# Side-chain changes in a minibinder against elongation factor 1-beta

The surface of elongation factor 1-beta covered by the binder was a face of β-strands, together with the isoleucine that ends the target chain. It presented a patch of nonpolar side chains, flanked by serines, threonines and several charged residues. The binder was a 70-residue minibinder that laid two helices against this face.

Target sequence: MGNVAVTFKIMPESPDTNLDQIRNDISKKIEIKDYAIEPLAFGLKALRILVVVPDKSIENIENDIKAVNGISEVEVESSTLI

Starting binder sequence: SELERKAADNAHAMRKVSENMAETRRQLAAARGDGEESARLSKKLRNLGILYGMFRRLYLNTLAQIAASN

A model of the two together, with the target as the first chain:
């Protein structure tokens, strides 16, 4: 049974949105292997997270992430079968 | 041990990402003259590089933990 390494790029609703709180809320649902904060424009920052999950779980996990308060958009940035 | 398994898993992930990067580079070379496909593949390669770096950091951190436990 194969696992997939997935990076998600997560856009907050506003520059005032607490990305650490968002990361913490996501971590209640899934194990985050690593993360980074990427500066965007106009004071906005994005949260990138790395997860390792079963291949068939990706859509469910994306939906779970989208349900966290304060998120404007979630992008699957990369996925690699490992 | 658990730390040794984590190190092995991270090393395995790095190899898989590296293989995907190598294939993506071949595809990019073959897409010469197709601007849209080249842009797509360049973005894919950049994102795989980020992923590789994240696993490399996890791998090195795990090796440091193993060294500290000995």
């Amino acid at each position: 049974m194969g696992n997939v390494a997935v990076t998600f790029k997560i856009m907050p609703e506003s520059p005032d949105t607490n990305l650490d709180q968002i990361r913490n809320d996501i971590s209640k649902k899934i194990e985050i292997k690593d993360y980074a904060i990427e500066p965007l424009a106009f004071g906005l920052k994005a949260l990138r997270i790395l997860v390792v999950v079963p291949d068939k779980s990706i859509e469910n996990i994306e939906n779970d992430i989208k349900a966290v308060n304060g998120i404007s958009e979630v992008e699957v940035e990369s996925s690699t079968l490992i | 041990s658990e730390l040794e398994r984590k190190a092995a898993d991270n090393a395995h992930a790095m190899r898989k990402v590296s293989e995907n990067m190598a294939e993506t580079r071949r595809q990019l070379a073959a897409a010469r003259g197709d601007g849209e496909e080249s842009a797509r593949l360049s973005k894919k390669l950049r994102n795989l590089g980020i992923l590789y770096g994240m696993f490399r950091r996890l791998y090195l951190n795990t090796l440091a933990q193993i060294a500290a436990s000995n």

In the starting model, binder helix 2 lay over the strands, with its L51, M54 and F55 gathered around target L50, while helix 1 met target T80 and I82. All structures and outcomes described here were computed, and none was confirmed by experiment.

Each variant carried one change and was compared with the reference, meaning the best design up to that point. Residues belong to the binder unless marked as the target's.

## 1. V17Y

V17Y gave a far poorer predicted binder. In the reference, V17 of helix 1 rested against target T80, but with tyrosine the binder could not be placed reliably on the target. The ring was probably too large for the space that valine occupied, although there were no dependable contacts to confirm this.

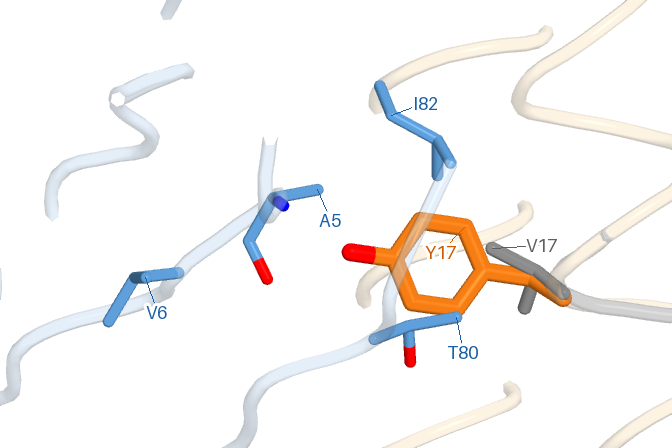
V17Y laid onto the reference pose, with the old side chain in gray, the new one in orange, and target A5, V6, T80 and I82 in blue. Each close-up shows one of several predicted models, with close polar atoms joined by dashes; some don't hold up in repeat predictions, and the text doesn't count them.

## 2. A13W

The calculation strongly disfavored A13W. A13, one helical turn from V17, lay against target I82, and the tryptophan variant had no well-defined binding arrangement. A methyl side chain lets a helix approach its partner closely, and the bulky indole may have prevented that approach.

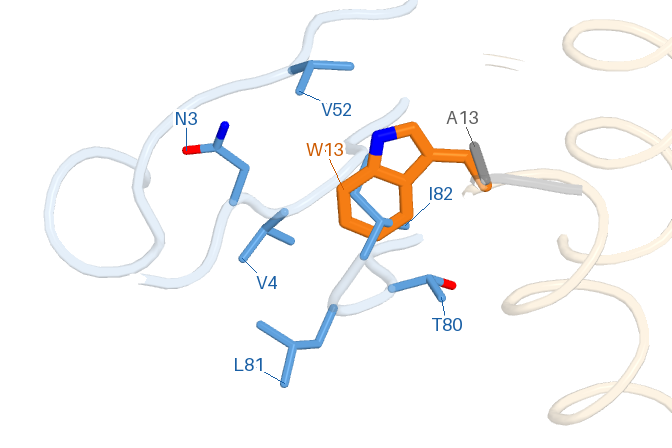
A13W laid onto the reference pose, near target V52, T80, L81 and I82.

## 3. H12Y

H12Y left predicted binding essentially unchanged. H12 only grazed target I82, whereas tyrosine settled against it. Fuller contact with this terminal residue apparently added little, and the starting design remained the reference.

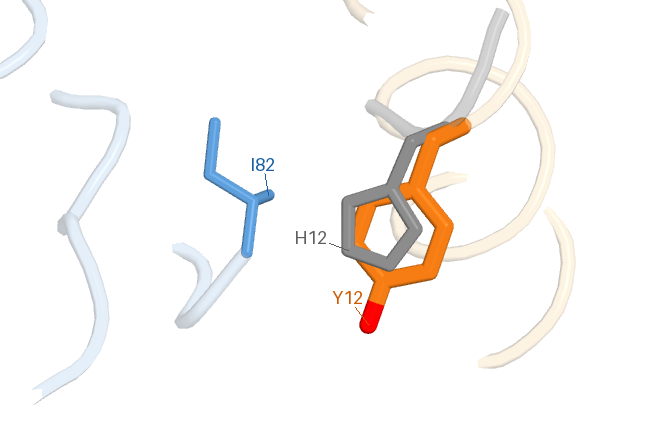
H12Y beside target I82.

## 4. R56E

The R56E variant was predicted to bind more tightly and became the reference. Neither arginine nor glutamate at this helix 2 position kept a persistent contact with the target, so the contacts did not explain the gain. Reversing the charge may have eased repulsion among the binder's many basic residues, including the adjacent R57.

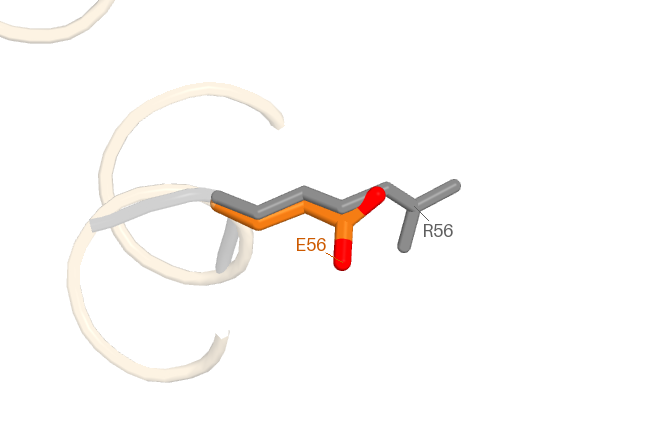
R56E, with no target residue near enough to be drawn.

## 5. L48F

L48F was favored by the calculation and was carried forward alongside R56E. Leucine had scarcely reached target T80 from helix 2, while phenylalanine lay against both target S78 and T80. On helix 1, N20 also gained a hydrogen bond to target T80. Serine and threonine are short, so the broader ring plausibly filled space above them that leucine had left open.

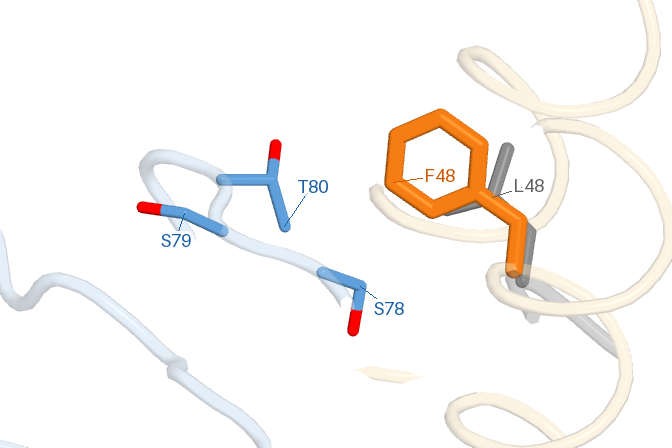
L48F beside target S78, S79 and T80.

## 6. F48N

With F48N, the design was predicted to bind more weakly. Asparagine made only glancing contact with target S78 and T80, where the ring had packed. V17 and N20 picked up packing against target T80, but this seemingly did not make up for a smaller, polar residue at position 48. Phenylalanine was retained.

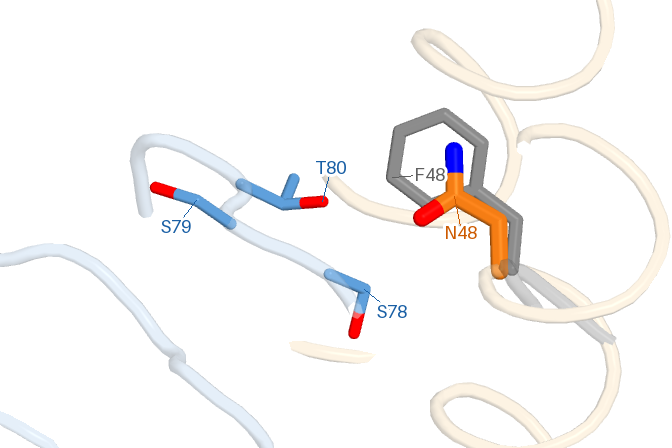
F48N beside target S78, S79 and T80.

## 7. M54F

M54F was predicted to be harmful. Methionine fitted among target D34, Y35, R48 and L50. Phenylalanine kept these neighbors and added target A36, while R57 gained a hydrogen bond to the backbone of target Y35. The contacts alone therefore did not account for the loss. A flexible methionine may follow this uneven surface better than a rigid ring, and it stayed in the reference.

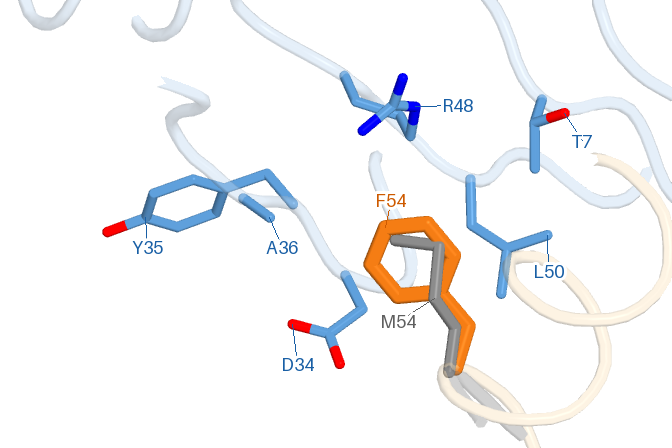
M54F among target D34, Y35, A36, R48 and L50.

## 8. F55L

F55L produced a much poorer predicted binder and was discarded. F55 spanned the nonpolar patch of target A5, L50 and V52, of which leucine reached only target L50. Elsewhere, F48 lost its packing against target T80, although H12 came to rest on target I82 and V17 on target T80. Since leucine is also hydrophobic, the result suggested that this patch needed the size and shape of the ring as well.

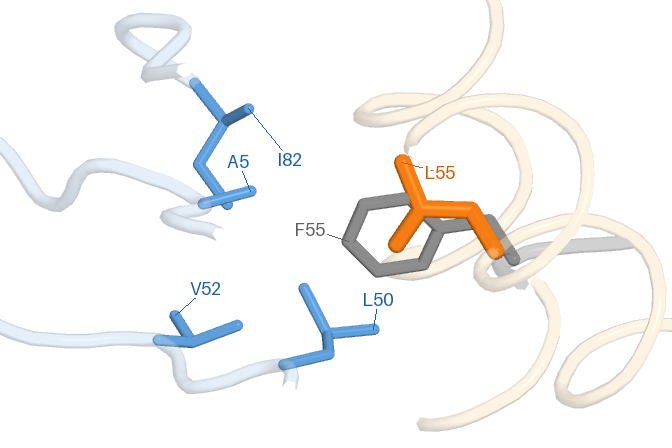
F55L with target A5, L50, V52 and I82.

## 9. L51Q

L51Q gave a better predicted binder and joined R56E and L48F in the reference. In the preceding reference, L51 had packed against target T7. Glutamine formed hydrogen bonds to the backbone of target A5 and to target T7 and T80, and it lay against target S78. Burying an amide is usually costly, but here the target offered partners for it, which probably explained the gain.

The surrounding interface also shifted. N47 gained a backbone hydrogen bond to target S78, H12 met target I82 and V17 met target T80, while packing was lost between A13 and target I82 and between F48 and target T80.

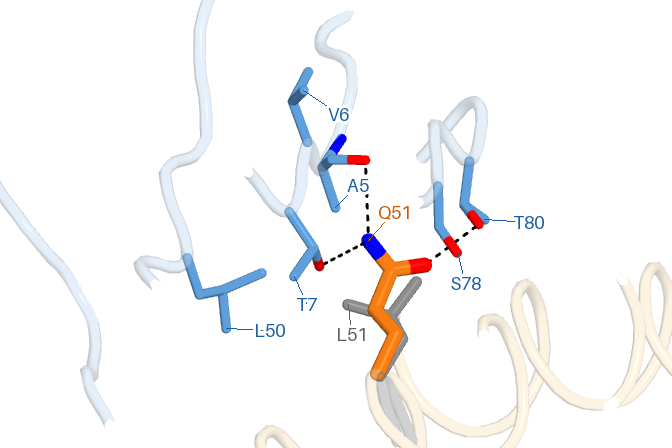
L51Q among target A5, T7, L50, S78 and T80.

## 10. I50F

The calculation was indifferent to I50F. Isoleucine leaned on target R48, and phenylalanine extended this contact to target T7 and A36, but M54 no longer packed against target R48. The ring may have gained about as much as its neighbor lost, and isoleucine was kept.

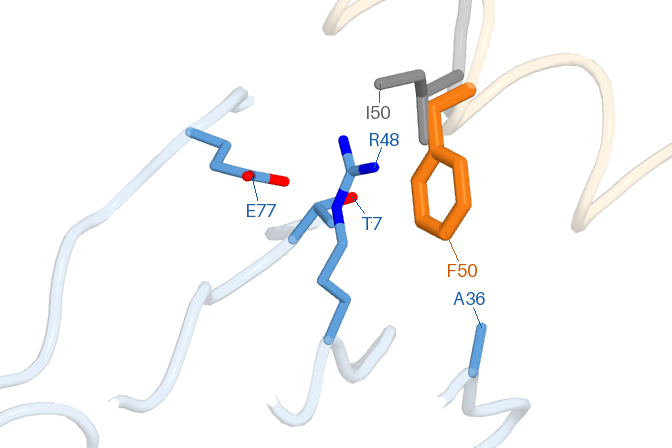
I50F near target T7, A36, R48 and E77.

## 11. K43E

K43E was predicted to be harmless, though it brought no gain. K43 of helix 2 formed a salt bridge with target E75, whereas glutamate had no lasting contact with the target. Tolerance of a charge reversal suggested that the bridge contributed little, as is common for ion pairs exposed to water.

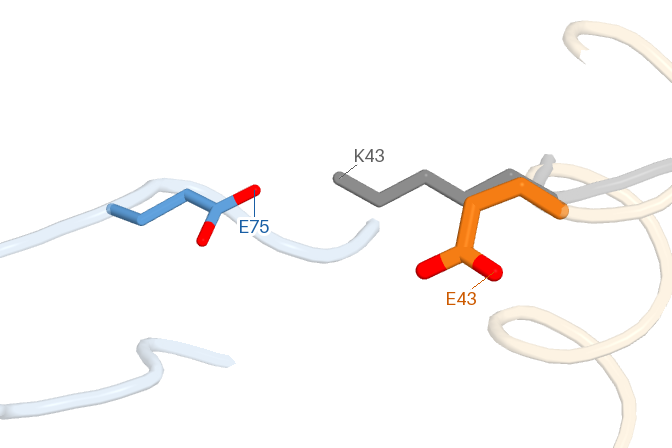
K43E near target E75.

## 12. K43Y

K43Y was neither favored nor disfavored by the calculation. Tyrosine replaced the salt bridge to target E75 with a hydrogen bond to the same residue. Given the result with glutamate, it seemed likely that neither interaction carried much weight.

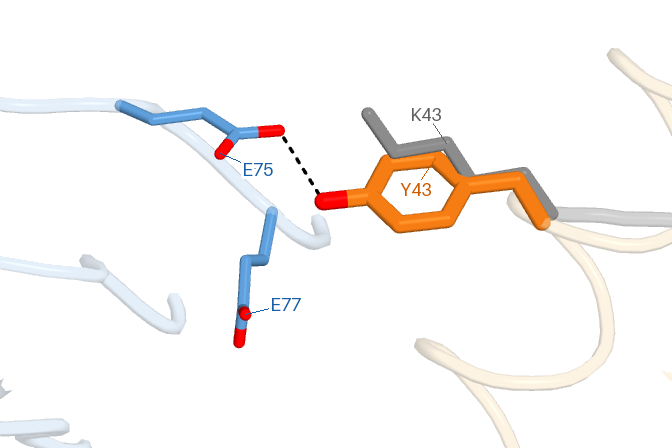
K43Y with target E75 and E77.

## 13. K43M

The K43M variant was predicted to bind about as tightly as the reference. Methionine gave up the bridge to target E75 and found no stable partner in its place. Acidic, aromatic and nonpolar replacements had thus all been tolerated, pointing to a permissive position, and lysine was left in place.

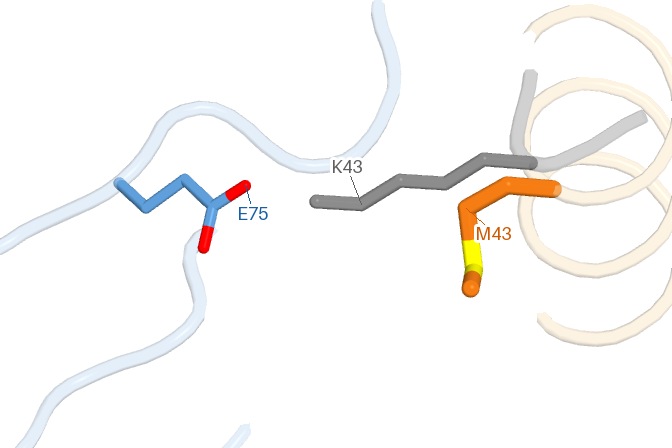
K43M near target E75.

## 14. F48P

F48P was predicted to be severely harmful and was not adopted. F48 had packed against target S78, which proline only brushed. Although Q51 gained packing against target A5, the design lost the hydrogen bond from N20 to target T80, the backbone hydrogen bond from N47 to target S78 and the bridge from K43 to target E75. Proline lacks the backbone NH that helices rely on, so these scattered losses were consistent with a distortion of helix 2.

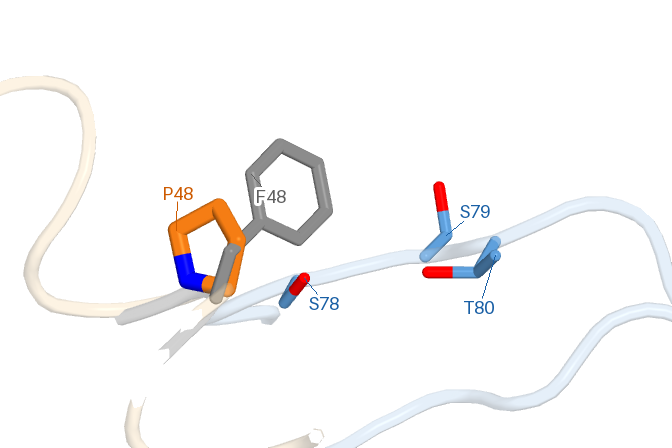
F48P beside target S78, S79 and T80.

## 15. N20E

N20E made no appreciable difference to predicted binding. Asparagine was hydrogen-bonded to target T80, while glutamate was only marginally in touch with it. That bond appeared dispensable, perhaps because Q51 also offered the threonine a polar partner. The reference kept N20.

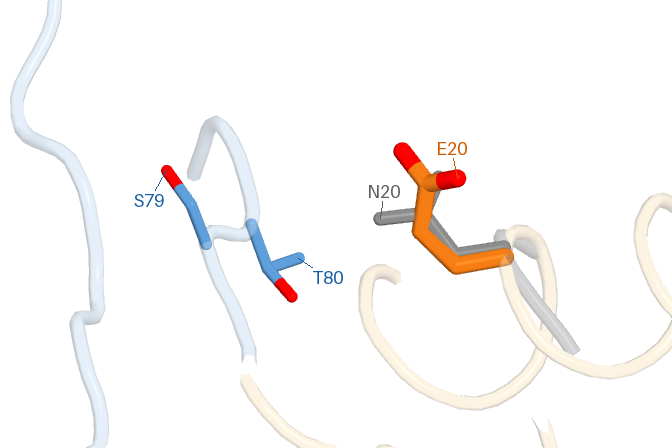
N20E near target S79 and T80.

## 16. F48Y

F48Y was neutral in the calculation, and the reference stood. Tyrosine lay against target S78 just as phenylalanine had. Together with the poorer predictions for leucine, asparagine and proline, this suggested that the aromatic ring was the useful feature and that the hydroxyl was merely accommodated.

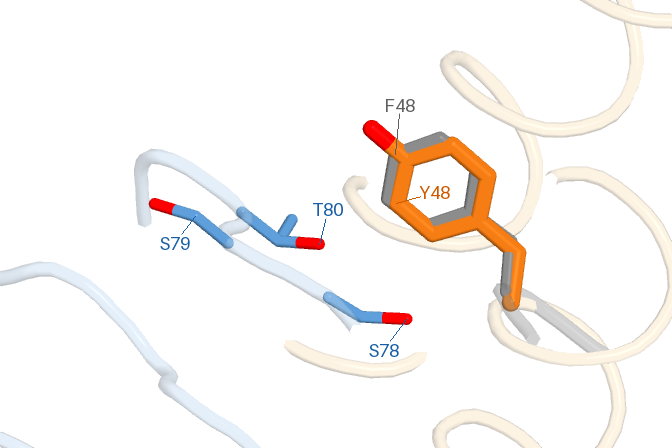
F48Y beside target S78, S79 and T80.

## The final design and the preferences of the target

The best design overall was variant 9, which combined L48F, L51Q and R56E. It was a far better predicted binder than the starting design, and its interface was modelled with confidence.

Final binder sequence: SELERKAADNAHAMRKVSENMAETRRQLAAARGDGEESARLSKKLRNFGIQYGMFERLYLNTLAQIAASN

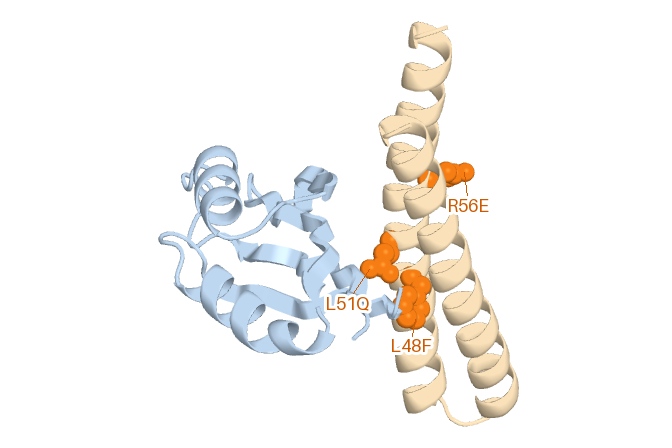
The final complex, with the target in pale blue, the binder in pale orange and the side chains that differ from the start as orange spheres.

The predictions favored an interface carried mainly by helix 2. Phenylalanine was preferred at position 55, over target A5, L50 and V52, and flexible methionine at 54, among target D34, Y35, R48 and L50. Position 51 did better with glutamine, whose amide could bond to target T7, T80 and the backbone of target A5, and position 48 with an aromatic ring against target S78. Glutamate was favored over arginine at 56, for reasons the contacts did not reveal. Positions 12, 20, 43 and 50 accepted the replacements tried, without benefit.

The calculations weighed against large aromatic residues at positions 13 and 17, where helix 1 approached the end of the target chain. They also disfavored phenylalanine at 54, the smaller leucine at 55, and asparagine or especially proline at 48. On this surface, they favored side chains matched to the local shape and polarity, and added contact alone did not ensure tighter predicted binding.